How does an antibody grip a surface where charged side chains crowd around a few hydrophobic ones? Burying a charge costs water contacts that the binder has to repay, and the site considered here mixes acids, arginines and small nonpolar patches across strands, a short helix and a loop. It belongs to an H-type lectin domain-containing protein from Terfezia boudieri ATCC MYA-4762. Every structure and effect reported here is computed, not measured.

Target: MSTGQEFSLSLKVDSGTWSTENVRDGHPVGKTEGRILFSQKFTSVPTVIVSLTSADVSKEFNFRLKVFASHVNLEGFTVHANSWADTKIHSCGVSWLAIGH

Starting antibody Fv: VH: EVQLQESGPSLVKPSQTLSLTCSVTGDSVSSGPWSWIRKFPGNKLEYMGYIAISGQTNYHPSLKSRISITRDTSKNQHYLQLSSVTTEDTATYYCANWRYDYWGEGTLVTVSA VL: DIVLTQSPATLSVTPGDSVSLSCRASQSVSSYFHWYQQKSHESPRLLIKYATELVSGIPSRFSGSGSGTDFTLSINSVETEDFGMYFCQQRFAQNLTFGGGTKLEIK

The two are predicted to dock like this:
Amino acid sequence: MSTGQEFSLSLKVDSGTWSTENVRDGHPVGKTEGRILFSQKFTSVPTVIVSLTSADVSKEFNFRLKVFASHVNLEGFTVHANSWADTKIHSCGVSWLAIGH
Amino acid sequence: EVQLQESGPSLVKPSQTLSLTCSVTGDSVSSGPWSWIRKFPGNKLEYMGYIAISGQTNYHPSLKSRISITRDTSKNQHYLQLSSVTTEDTATYYCANWRYDYWGEGTLVTVSA
Amino acid sequence: DIVLTQSPATLSVTPGDSVSLSCRASQSVSSYFHWYQQKSHESPRLLIKYATELVSGIPSRFSGSGSGTDFTLSINSVETEDFGMYFCQQRFAQNLTFGGGTKLEIK
């Protein structure tokens, strides 16, 4: 009979921050992206969540911003901070979380 | 014109903490992100970390347990501390703005018993 | 980390020659890529930003090209003050990396 000993895959959590200032100055552009590398490799592709934490936005134009992750693999992901139309985002920052094995 | 100048000891013993100061003139230390970079013997450059305008820091993962970057706005300086040094930390240390278009002159730090 | 591989390691030329220095990234860095010069006993100097943009004050004989993984720094008609080390850098990945350098030396 089982002794109640736990058998589990180790759940791995990695997290951090990123800013558009990592890759560009404060001149607004519509698309900004960068690469985040995990502090350790996952053994399966993790789920990644990106959350906006700050934005320096021109008051002259409507606020339009999308932050998201793409190209998630065992070693990292691509973070995006995109605006559209005439929106001017001088900078923005995000926090991210990766959960997996 | 922004000018950066590193200062601190040129010789540090193994296991001690290396402490360096970057003095900023021509701009406020609170106006930029500021970085530390080192150049090993053999011309290899290594990014160490930066301190953002907000005061948040980012460190190279290989140094994360040993490094601290801080600033003092009243003195217009930012600082590097690297603990538990070994001879492999012997390098020329530079401070730079985040865009890397202004660099200090560099200071050679030798880690030796 | 994204590895940047510079070639050749050393390039020996006569003033007046035109040269190209190569830097290859282990994965795409888009155009978040920069070139630096470092002369003996000096700090690095930014030459080219974002792969192709010449920095103000840098002579027009310098130019950059490429995107993604393959990047080139070109010097048209090398002058005596151009000898020294050249480093590439990527800023696409949050952990910034530099190439190993190319030494440009007089023949």
């Amino acid at each position: 009979m089982s002794t109640g000993q736990e058998f589990s895959l180790s759940l791995k959590v990695d997290s951090g921050t990123w800013s558009t200032e990592n890759v560009r100055d404060g001149h607004p552009v519509g698309k900004t992206e960068g690469r985040i590398l995990f502090s350790q490799k996952f053994t399966s592709v993790p789920t990644v969540i990106v959350s906006l934490t700050s934005a320096d936005v021109s008051k002259e134009f409507n606020f339009r911003l999308k932050v998201f992750a793409s190209h998630v693999n065992l070693e990292g992901f691509t973070v995006h901070a995109n605006s559209w139309a005439d929106t001017k985002i001088h900078s923005c920052g995000v926090s991210w979380l990766a959960i997996g094995h | 014109e922004v000018q950066l100048q590193e200062s601190g000891p040129s010789l540090v013993k193994p296991s001690q903490t290396l402490s360096l100061t970057c003095s900023v003139t021509g701009d406020s230390v609170s106006s930029g992100p500021w970085s530390w970079i080192r150049k090993f013997p053999g011309n290899k450059l290594e990014y160490m970390g930066y301190i953002a305008i907000s005061g948040q820091t980012n460190y190279h993962p290989s140094l994360k347990s040993r490094i601290s970057i801080t600033r003092d706005t009243s003195k217009n300086q930012h600082y590097l501390q690297l603990s538990s040094v070994t001879t492999e930390d012997t390098a020329t240390y530079y401070c730079a703005n985040w865009r890397y278009d202004y660099w200090g002159e560099g200071t050679l730090v030798t880690v030796s018993a | 980390d994204i590895v940047l591989t510079q070639s050749p390691a050393t390039l020996s030329v006569t003033p007046g020659d035109s040269v190209s220095l190569s830097c290859r990234a282990s994965q795409s860095v888009s155009s978040y890529f920069h070139w630096y010069q470092q002369k003996s006993h000096e700090s690095p100097r930014l030459l080219i930003k974002y792969a192709t943009e010449l920095v103000s004050g840098i002579p027009s004989r310098f130019s950059g090209s490429g995107s993604g993984t393959d990047f080139t720094l070109s010097i048209n008609s090398v002058e005596t003050e151009d000898f020294g080390m050249y480093f590439c850098q990527q800023r696409f990945a949050q952990n910034l990396t530099f190439g190993g350098g190319t030494k440009l030396e007089i023949k």

Numbering is sequential along each chain. HC and LC mark the antibody's heavy and light chains, and unlabelled residues are the target's. Each design is built on, and compared with, the template, meaning the best design so far.

With HC Ile53 to Arg, HC Asn58 to Tyr, HC Trp98 to His and LC Val55 to Glu, predicted binding improves. In CDR-H2, HC Arg53 keeps isoleucine's packing on Glu21 and adds a backbone hydrogen bond, while HC Tyr58 grazes Asn22. In CDR-H3, HC His98 trades packing on Glu21 for a hydrogen bond to Asp25. LC Glu55 makes no steady contact. Polar partners plausibly suit these acids, though no mutation can be credited alone. This becomes the template.

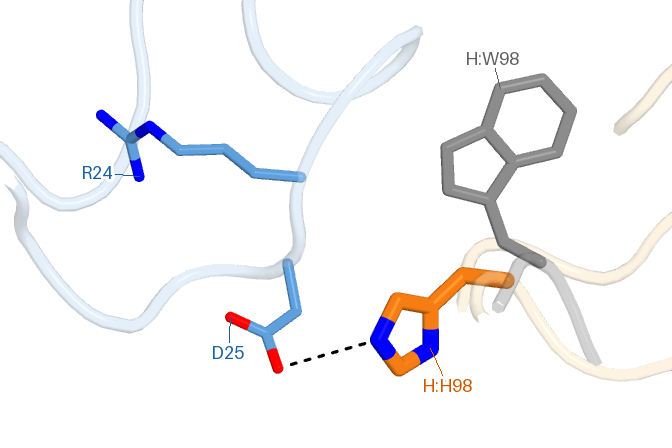
HC Trp98 to His near Arg24 and Asp25, with the old binder laid onto the new pose, the old side chain gray, the new one orange and target residues blue. In every panel, a dashed line is a polar contact in that particular model; the text goes by what most predictions agree on, which may be fewer bonds.

After LC Ser30 to Ala and LC Phe92 to Val, the binder is expected to lose much affinity. LC position 30, in CDR-L1, only brushes Glu33 either way. In CDR-L3, LC Phe92 lies across Glu33, Gly34 and Arg35. Valine keeps its backbone hydrogen bond with Arg35 but no longer reaches Glu33, suggesting that the ring's breadth matters.

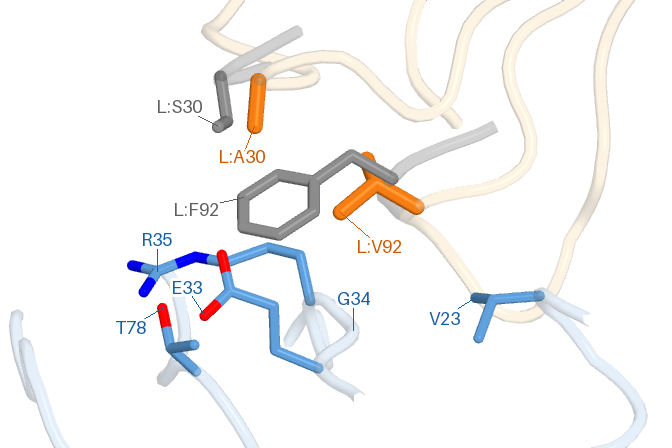
LC Phe92 to Val and LC Ser30 to Ala, beside Glu33, Gly34 and Arg35.

Combining HC Tyr50 to Arg, HC Ala52 to Tyr, LC Tyr32 to Lys and LC Phe92 to Thr sharply weakens predicted binding. The aromatic rings that rested on Asn22 and the Glu33 strand are gone, but the complex is too uncertain to say what replaces their contacts.

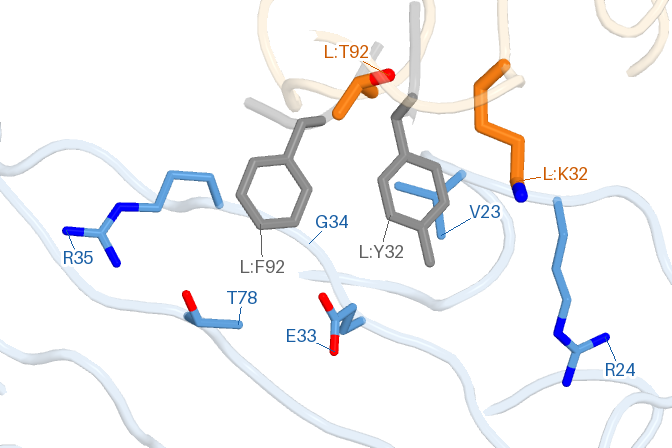
LC Phe92 to Thr and LC Tyr32 to Lys, with Val23, Glu33 and Arg35.

For the variant with HC Ala52 to Leu and LC Ala93 to Thr, predicted binding improves. The alanines hardly touch the target, whereas HC Leu52 packs against Glu21 and LC Thr93 against Arg35, probably filling gaps along those long side chains. Hydrogen bonds also appear from HC Tyr50 to Asn22, HC Arg53 to Ser91 and LC Ser30 to Glu33, although LC Gln94 loses its backbone bond with Arg35. Both mutations join the template.

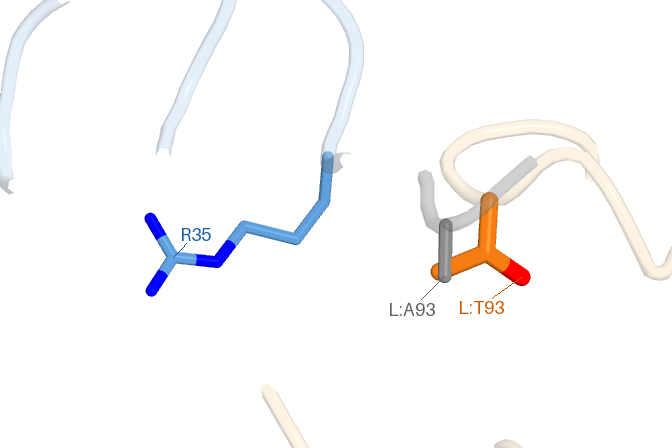
LC Ala93 to Thr beside Arg35.

Here LC Tyr32 to Ala and LC Tyr50 to Gly lower computed binding steeply. LC Tyr32, in CDR-L1, covers Val23 and Glu33 and hydrogen-bonds to the Glu33 backbone, while LC Tyr50, in CDR-L2, merely skims Val23 through Asp25. Neither small replacement holds a contact. LC Tyr32 has more to lose, making it the likelier cause.

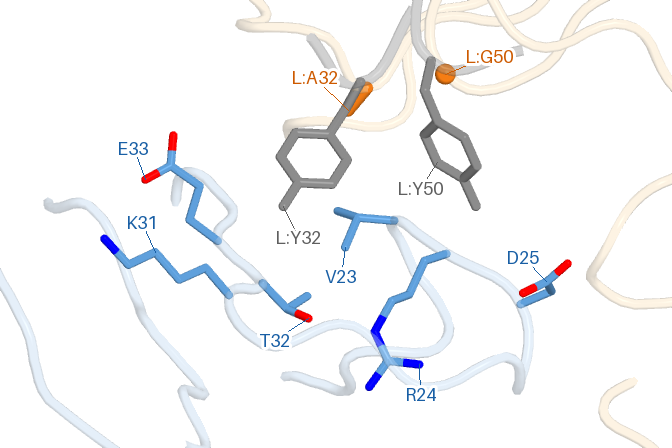
LC Tyr32 to Ala and LC Tyr50 to Gly, with Val23, Asp25 and Glu33.

The variant with HC His98 to Arg and LC Tyr50 to Arg is predicted to bind less avidly than the template. Both old residues touch the target only lightly by now. HC Arg98 packs on Gly26, and LC Arg50 forms a salt bridge with Asp25. The contacts don't explain the loss, though an exposed salt bridge often barely repays the water it displaces.

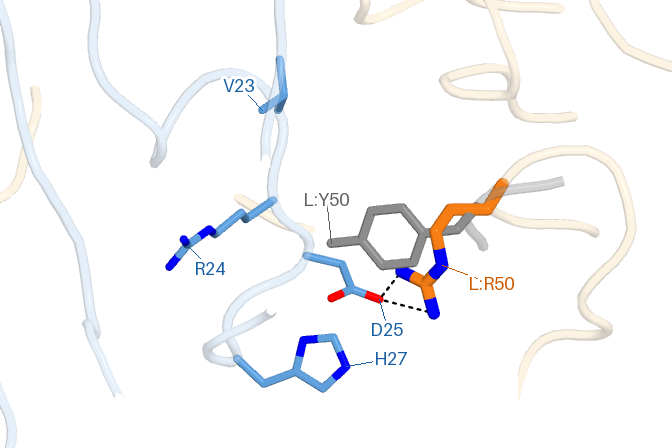
LC Tyr50 to Arg near Val23, Arg24 and Asp25.

With LC Tyr32 to Phe and LC Phe92 to Trp, modelled binding weakens. Tryptophan preserves the contacts at LC position 92. LC Phe32 stays on Val23 but, lacking a hydroxyl, lets go of Glu33. LC Ser30 also releases Glu33, and HC Arg53 loses Asp56 and Ser91, so the cost may be spread across the interface.

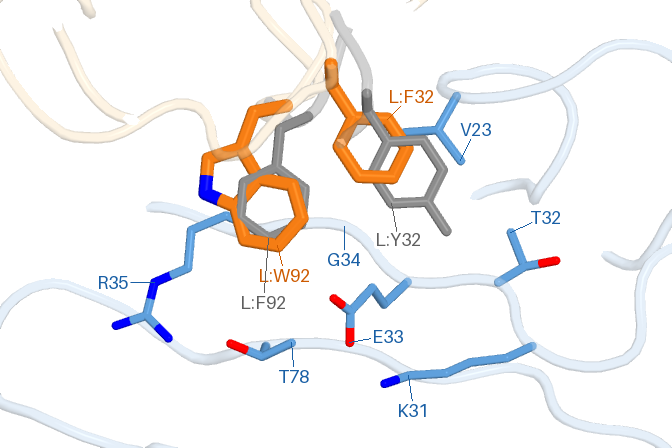
LC Phe92 to Trp and LC Tyr32 to Phe, with Val23, Glu33 and Arg35.

After HC Leu52 to Phe and LC Phe92 to Asn, expected affinity falls far below the template's. HC Phe52 still sits against Glu21. LC Asn92 retains the backbone bond with Arg35 but none of the packing, and hydrogen bonds to Asn22, Ser91 and Glu33 vanish elsewhere. A small polar side chain seems a poor cover for the flat patch around Gly34.

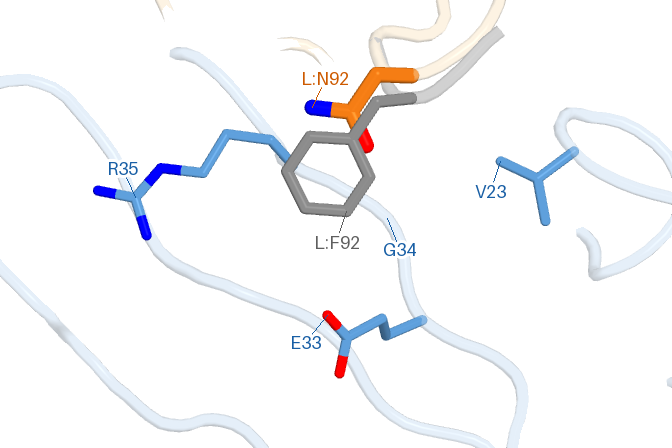
LC Phe92 to Asn beside Glu33, Gly34 and Arg35.

Together, HC Pro33 to Asn, HC Tyr58 to Ser, LC Arg91 to Leu and LC Gln94 to His weaken predicted binding. HC position 33, in CDR-H1, loosens on Glu21, and HC Ser58 loses tyrosine's hydrogen bond to Thr17. LC Leu91 keeps Val23 but drops the bond to Asn22's backbone. LC His94 gives up glutamine's bond to Thr17's backbone and its packing on Trp18 and Ile36. These losses probably add up.

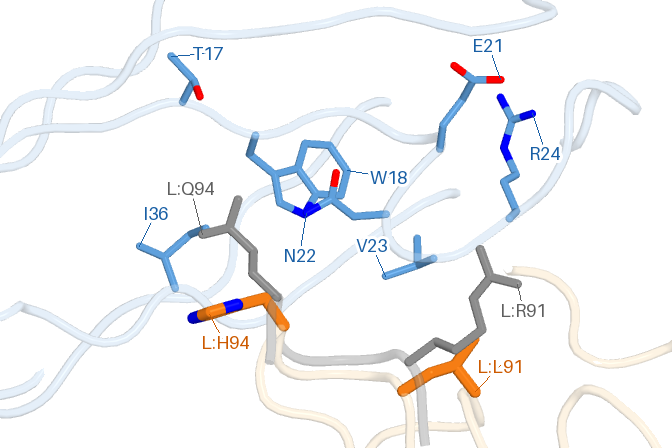
LC Gln94 to His and LC Arg91 to Leu, with Thr17, Trp18, Asn22 and Ile36.

For the variant with HC Arg53 to Tyr, HC Tyr58 to Pro, LC Tyr32 to Met and LC Phe92 to Trp, modelled binding deteriorates. HC Tyr53 finds hydrogen bonds to Ser54 and Ala55 but cannot replace arginine's salt bridges with Glu21 and Asp56. HC Pro58 abandons Thr17, and LC Met32 holds only Val23. LC Trp92 again keeps its contacts, which points toward the other mutations.

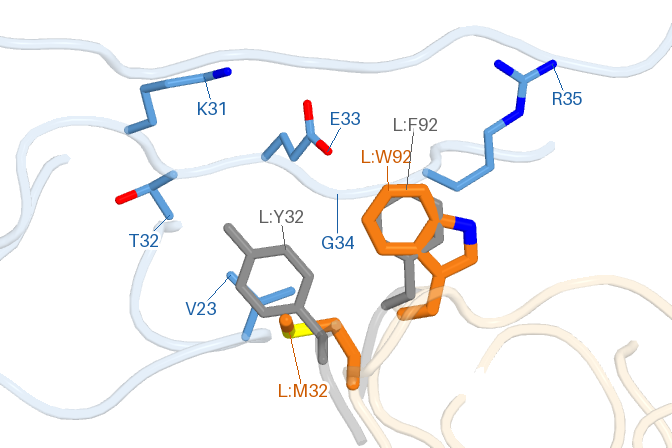
LC Phe92 to Trp and LC Tyr32 to Met, with Val23, Glu33 and Arg35.

Here HC Arg53 to Lys and LC Phe92 to Asn greatly lower predicted binding. Lysine pairs with Asp56 alone, whereas arginine's broad guanidinium group also engages Glu21 and Ser91. LC Asn92 once more sheds all its packing, strengthening the suspicion that this position needs a ring.

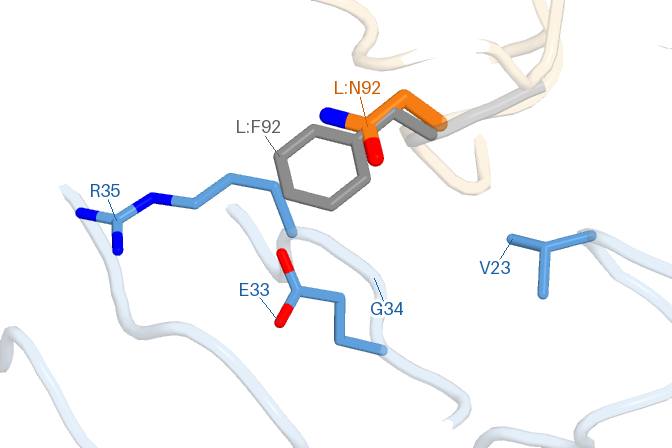
LC Phe92 to Asn with Val23, Glu33, Gly34 and Arg35.

The variant with HC Gln56 to Arg, HC Tyr58 to Lys, LC Ser30 to Gln and LC Tyr32 to Phe is expected to bind far less avidly. HC Gln56 only grazes Thr17, but the other mutations remove hydroxyls that bond to Thr17 and Glu33. No reliable arrangement emerges, so the cause stays open.

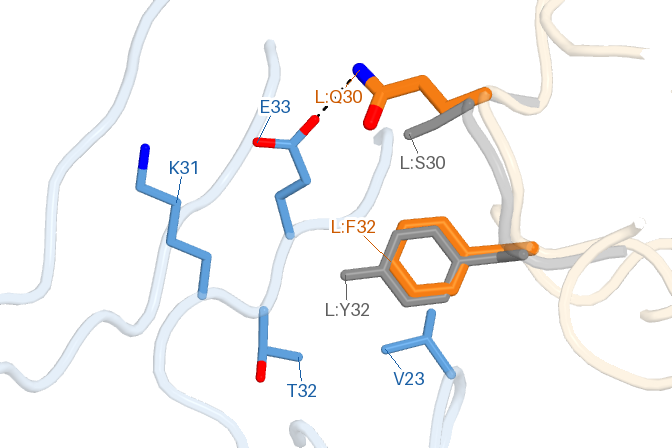
LC Tyr32 to Phe and LC Ser30 to Gln, near Val23 and Glu33.

With HC Leu52 to Ala, HC Arg53 to Lys, HC His98 to Asn and LC Leu96 to Glu, computed binding weakens. HC Ala52 scarcely reaches Glu21, and lysine this time pairs with Glu21 instead of Asp56, apparently unable to span both. HC position 98 and LC position 96 remain marginal contacts.

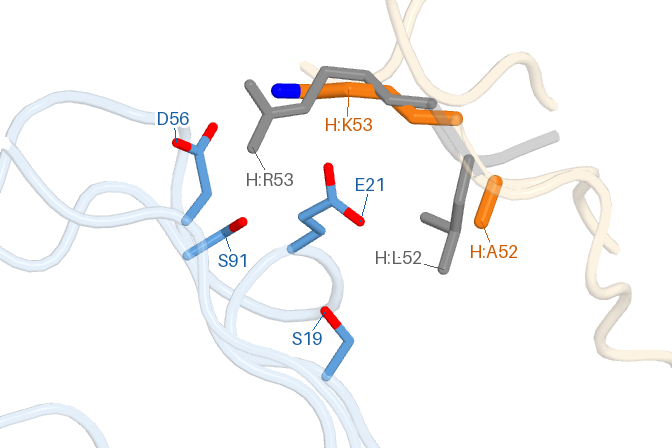
HC Arg53 to Lys and HC Leu52 to Ala, with Glu21, Asp56 and Ser91.

After HC Tyr58 to Arg, LC Tyr32 to Phe, LC Tyr50 to Ile and LC Arg91 to Phe, predicted affinity drops steeply. Side chains that bond to Thr17, Glu33 and Asn22 are replaced at once, along with a ring skirting Val23. That may be too much to absorb, but the binder's placement is too doubtful to tell.

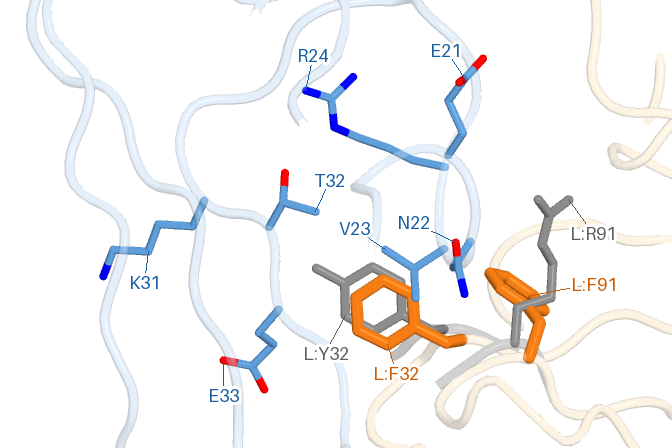
LC Tyr32 to Phe and LC Arg91 to Phe, with Asn22, Val23 and Glu33.

Pairing HC Gly32 to Arg with LC Ser31 to Asn improves predicted binding. The glycine, in CDR-H1, just brushes Glu21, and neither new side chain makes steady contact. HC Arg53 regains a backbone hydrogen bond to Glu21. Loop shaping or attraction to the acidic site could contribute, but direct contacts don't explain the gain. This becomes the template.

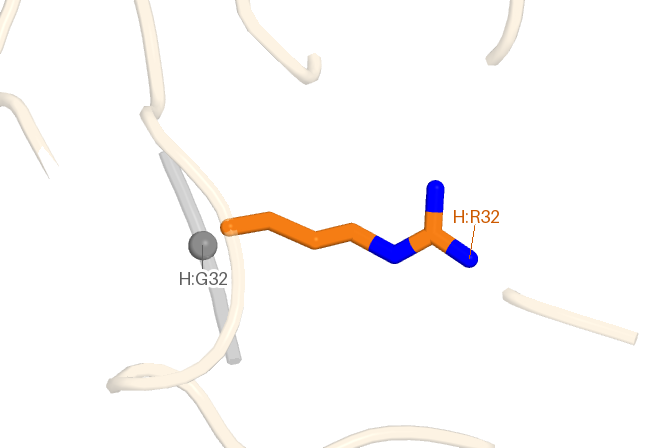
HC Gly32 to Arg, with no target residue close enough to draw.

For the variant with HC Leu52 to Ala, HC Tyr58 to Asn, LC Asn31 to Ser and LC Thr93 to Ala, modelled binding deteriorates badly. All are returns to starting residues. The alanines loosen on Glu21 and Arg35, and HC Asn58 loses the Thr17 bond and most contact with Asn22. LC position 31 stays clear of the target. Backbone bonds gained by LC Arg91 and LC Gln94 apparently cannot compensate.

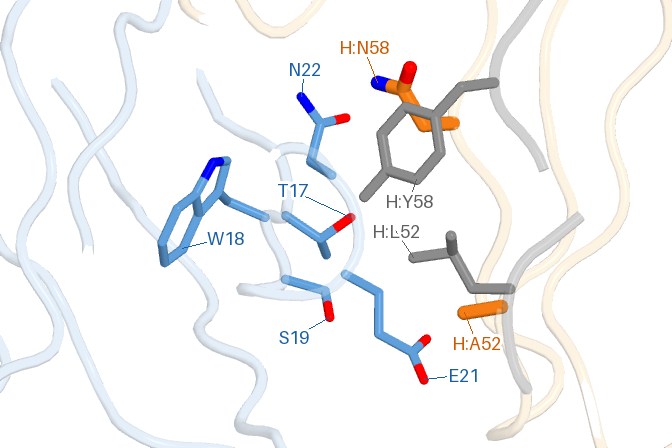
HC Tyr58 to Asn and HC Leu52 to Ala, with Thr17, Glu21 and Asn22.

Here HC Pro33 to Ser, HC Arg99 to Leu, LC Tyr32 to Phe and LC Gln94 to Arg lower predicted binding sharply. HC Ser33 swaps packing for a hydrogen bond to Glu21. HC Leu99, in CDR-H3, still touches Asp25 but forfeits the salt bridge. LC Phe32 packs without bonding to Glu33, and LC Arg94 keeps Thr17 while leaving Trp18 and Ile36. Each keeps only part of an interaction or trades it away, which may explain the decline.

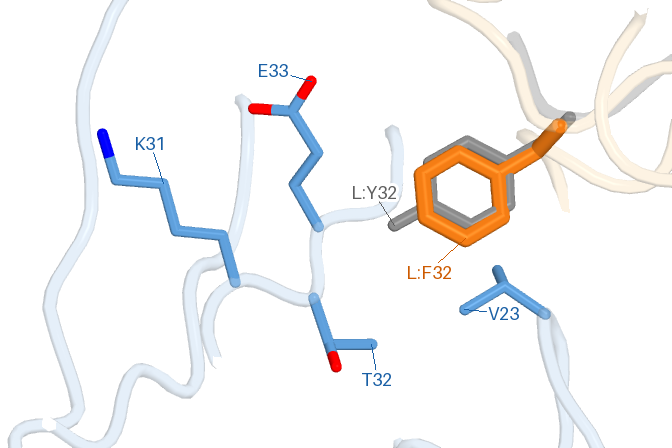
LC Tyr32 to Phe with Val23, Thr32 and Glu33.

The best design is therefore the template carrying HC Arg32, Leu52, Arg53, Tyr58 and His98 with LC Asn31, Glu55 and Thr93. Its interface is confidently modelled, and it is predicted to bind far better than the start.

Final sequence: VH: EVQLQESGPSLVKPSQTLSLTCSVTGDSVSSRPWSWIRKFPGNKLEYMGYILRSGQTYYHPSLKSRISITRDTSKNQHYLQLSSVTTEDTATYYCANHRYDYWGEGTLVTVSA VL: DIVLTQSPATLSVTPGDSVSLSCRASQSVSNYFHWYQQKSHESPRLLIKYATELESGIPSRFSGSGSGTDFTLSINSVETEDFGMYFCQQRFTQNLTFGGGTKLEIK

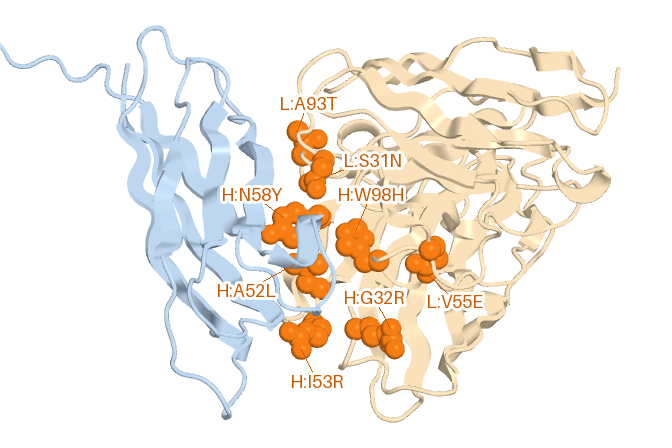
The final complex, with the target pale blue, the binder pale orange and side chains that differ from the start as orange spheres.

Since mutations always came in groups, the lessons are inferences. On the heavy chain, the predictions favor arginine at HC position 53 to span Glu21, Asp56 and Ser91, and at HC position 99 to pair with Asp25. HC Pro33 and HC Leu52 supply nonpolar packing on Glu21, while HC Tyr50 and HC Tyr58 offer hydroxyls to Asn22 and Thr17.

On the light chain, they favor a broad ring at LC position 92, preferably phenylalanine, over Glu33 to Arg35, with LC Thr93 alongside. LC Tyr32 both covers Val23 and bonds to Glu33, helped by LC Ser30. LC Arg91 and LC Gln94 provide long polar side chains that reach the target's backbone. Avoid small residues at LC position 92, removing the hydroxyl of LC Tyr32, lysine in place of HC Arg53, and assuming that another salt bridge must help. This target appears to prefer side chains that pack closely and satisfy a polar group at the same time.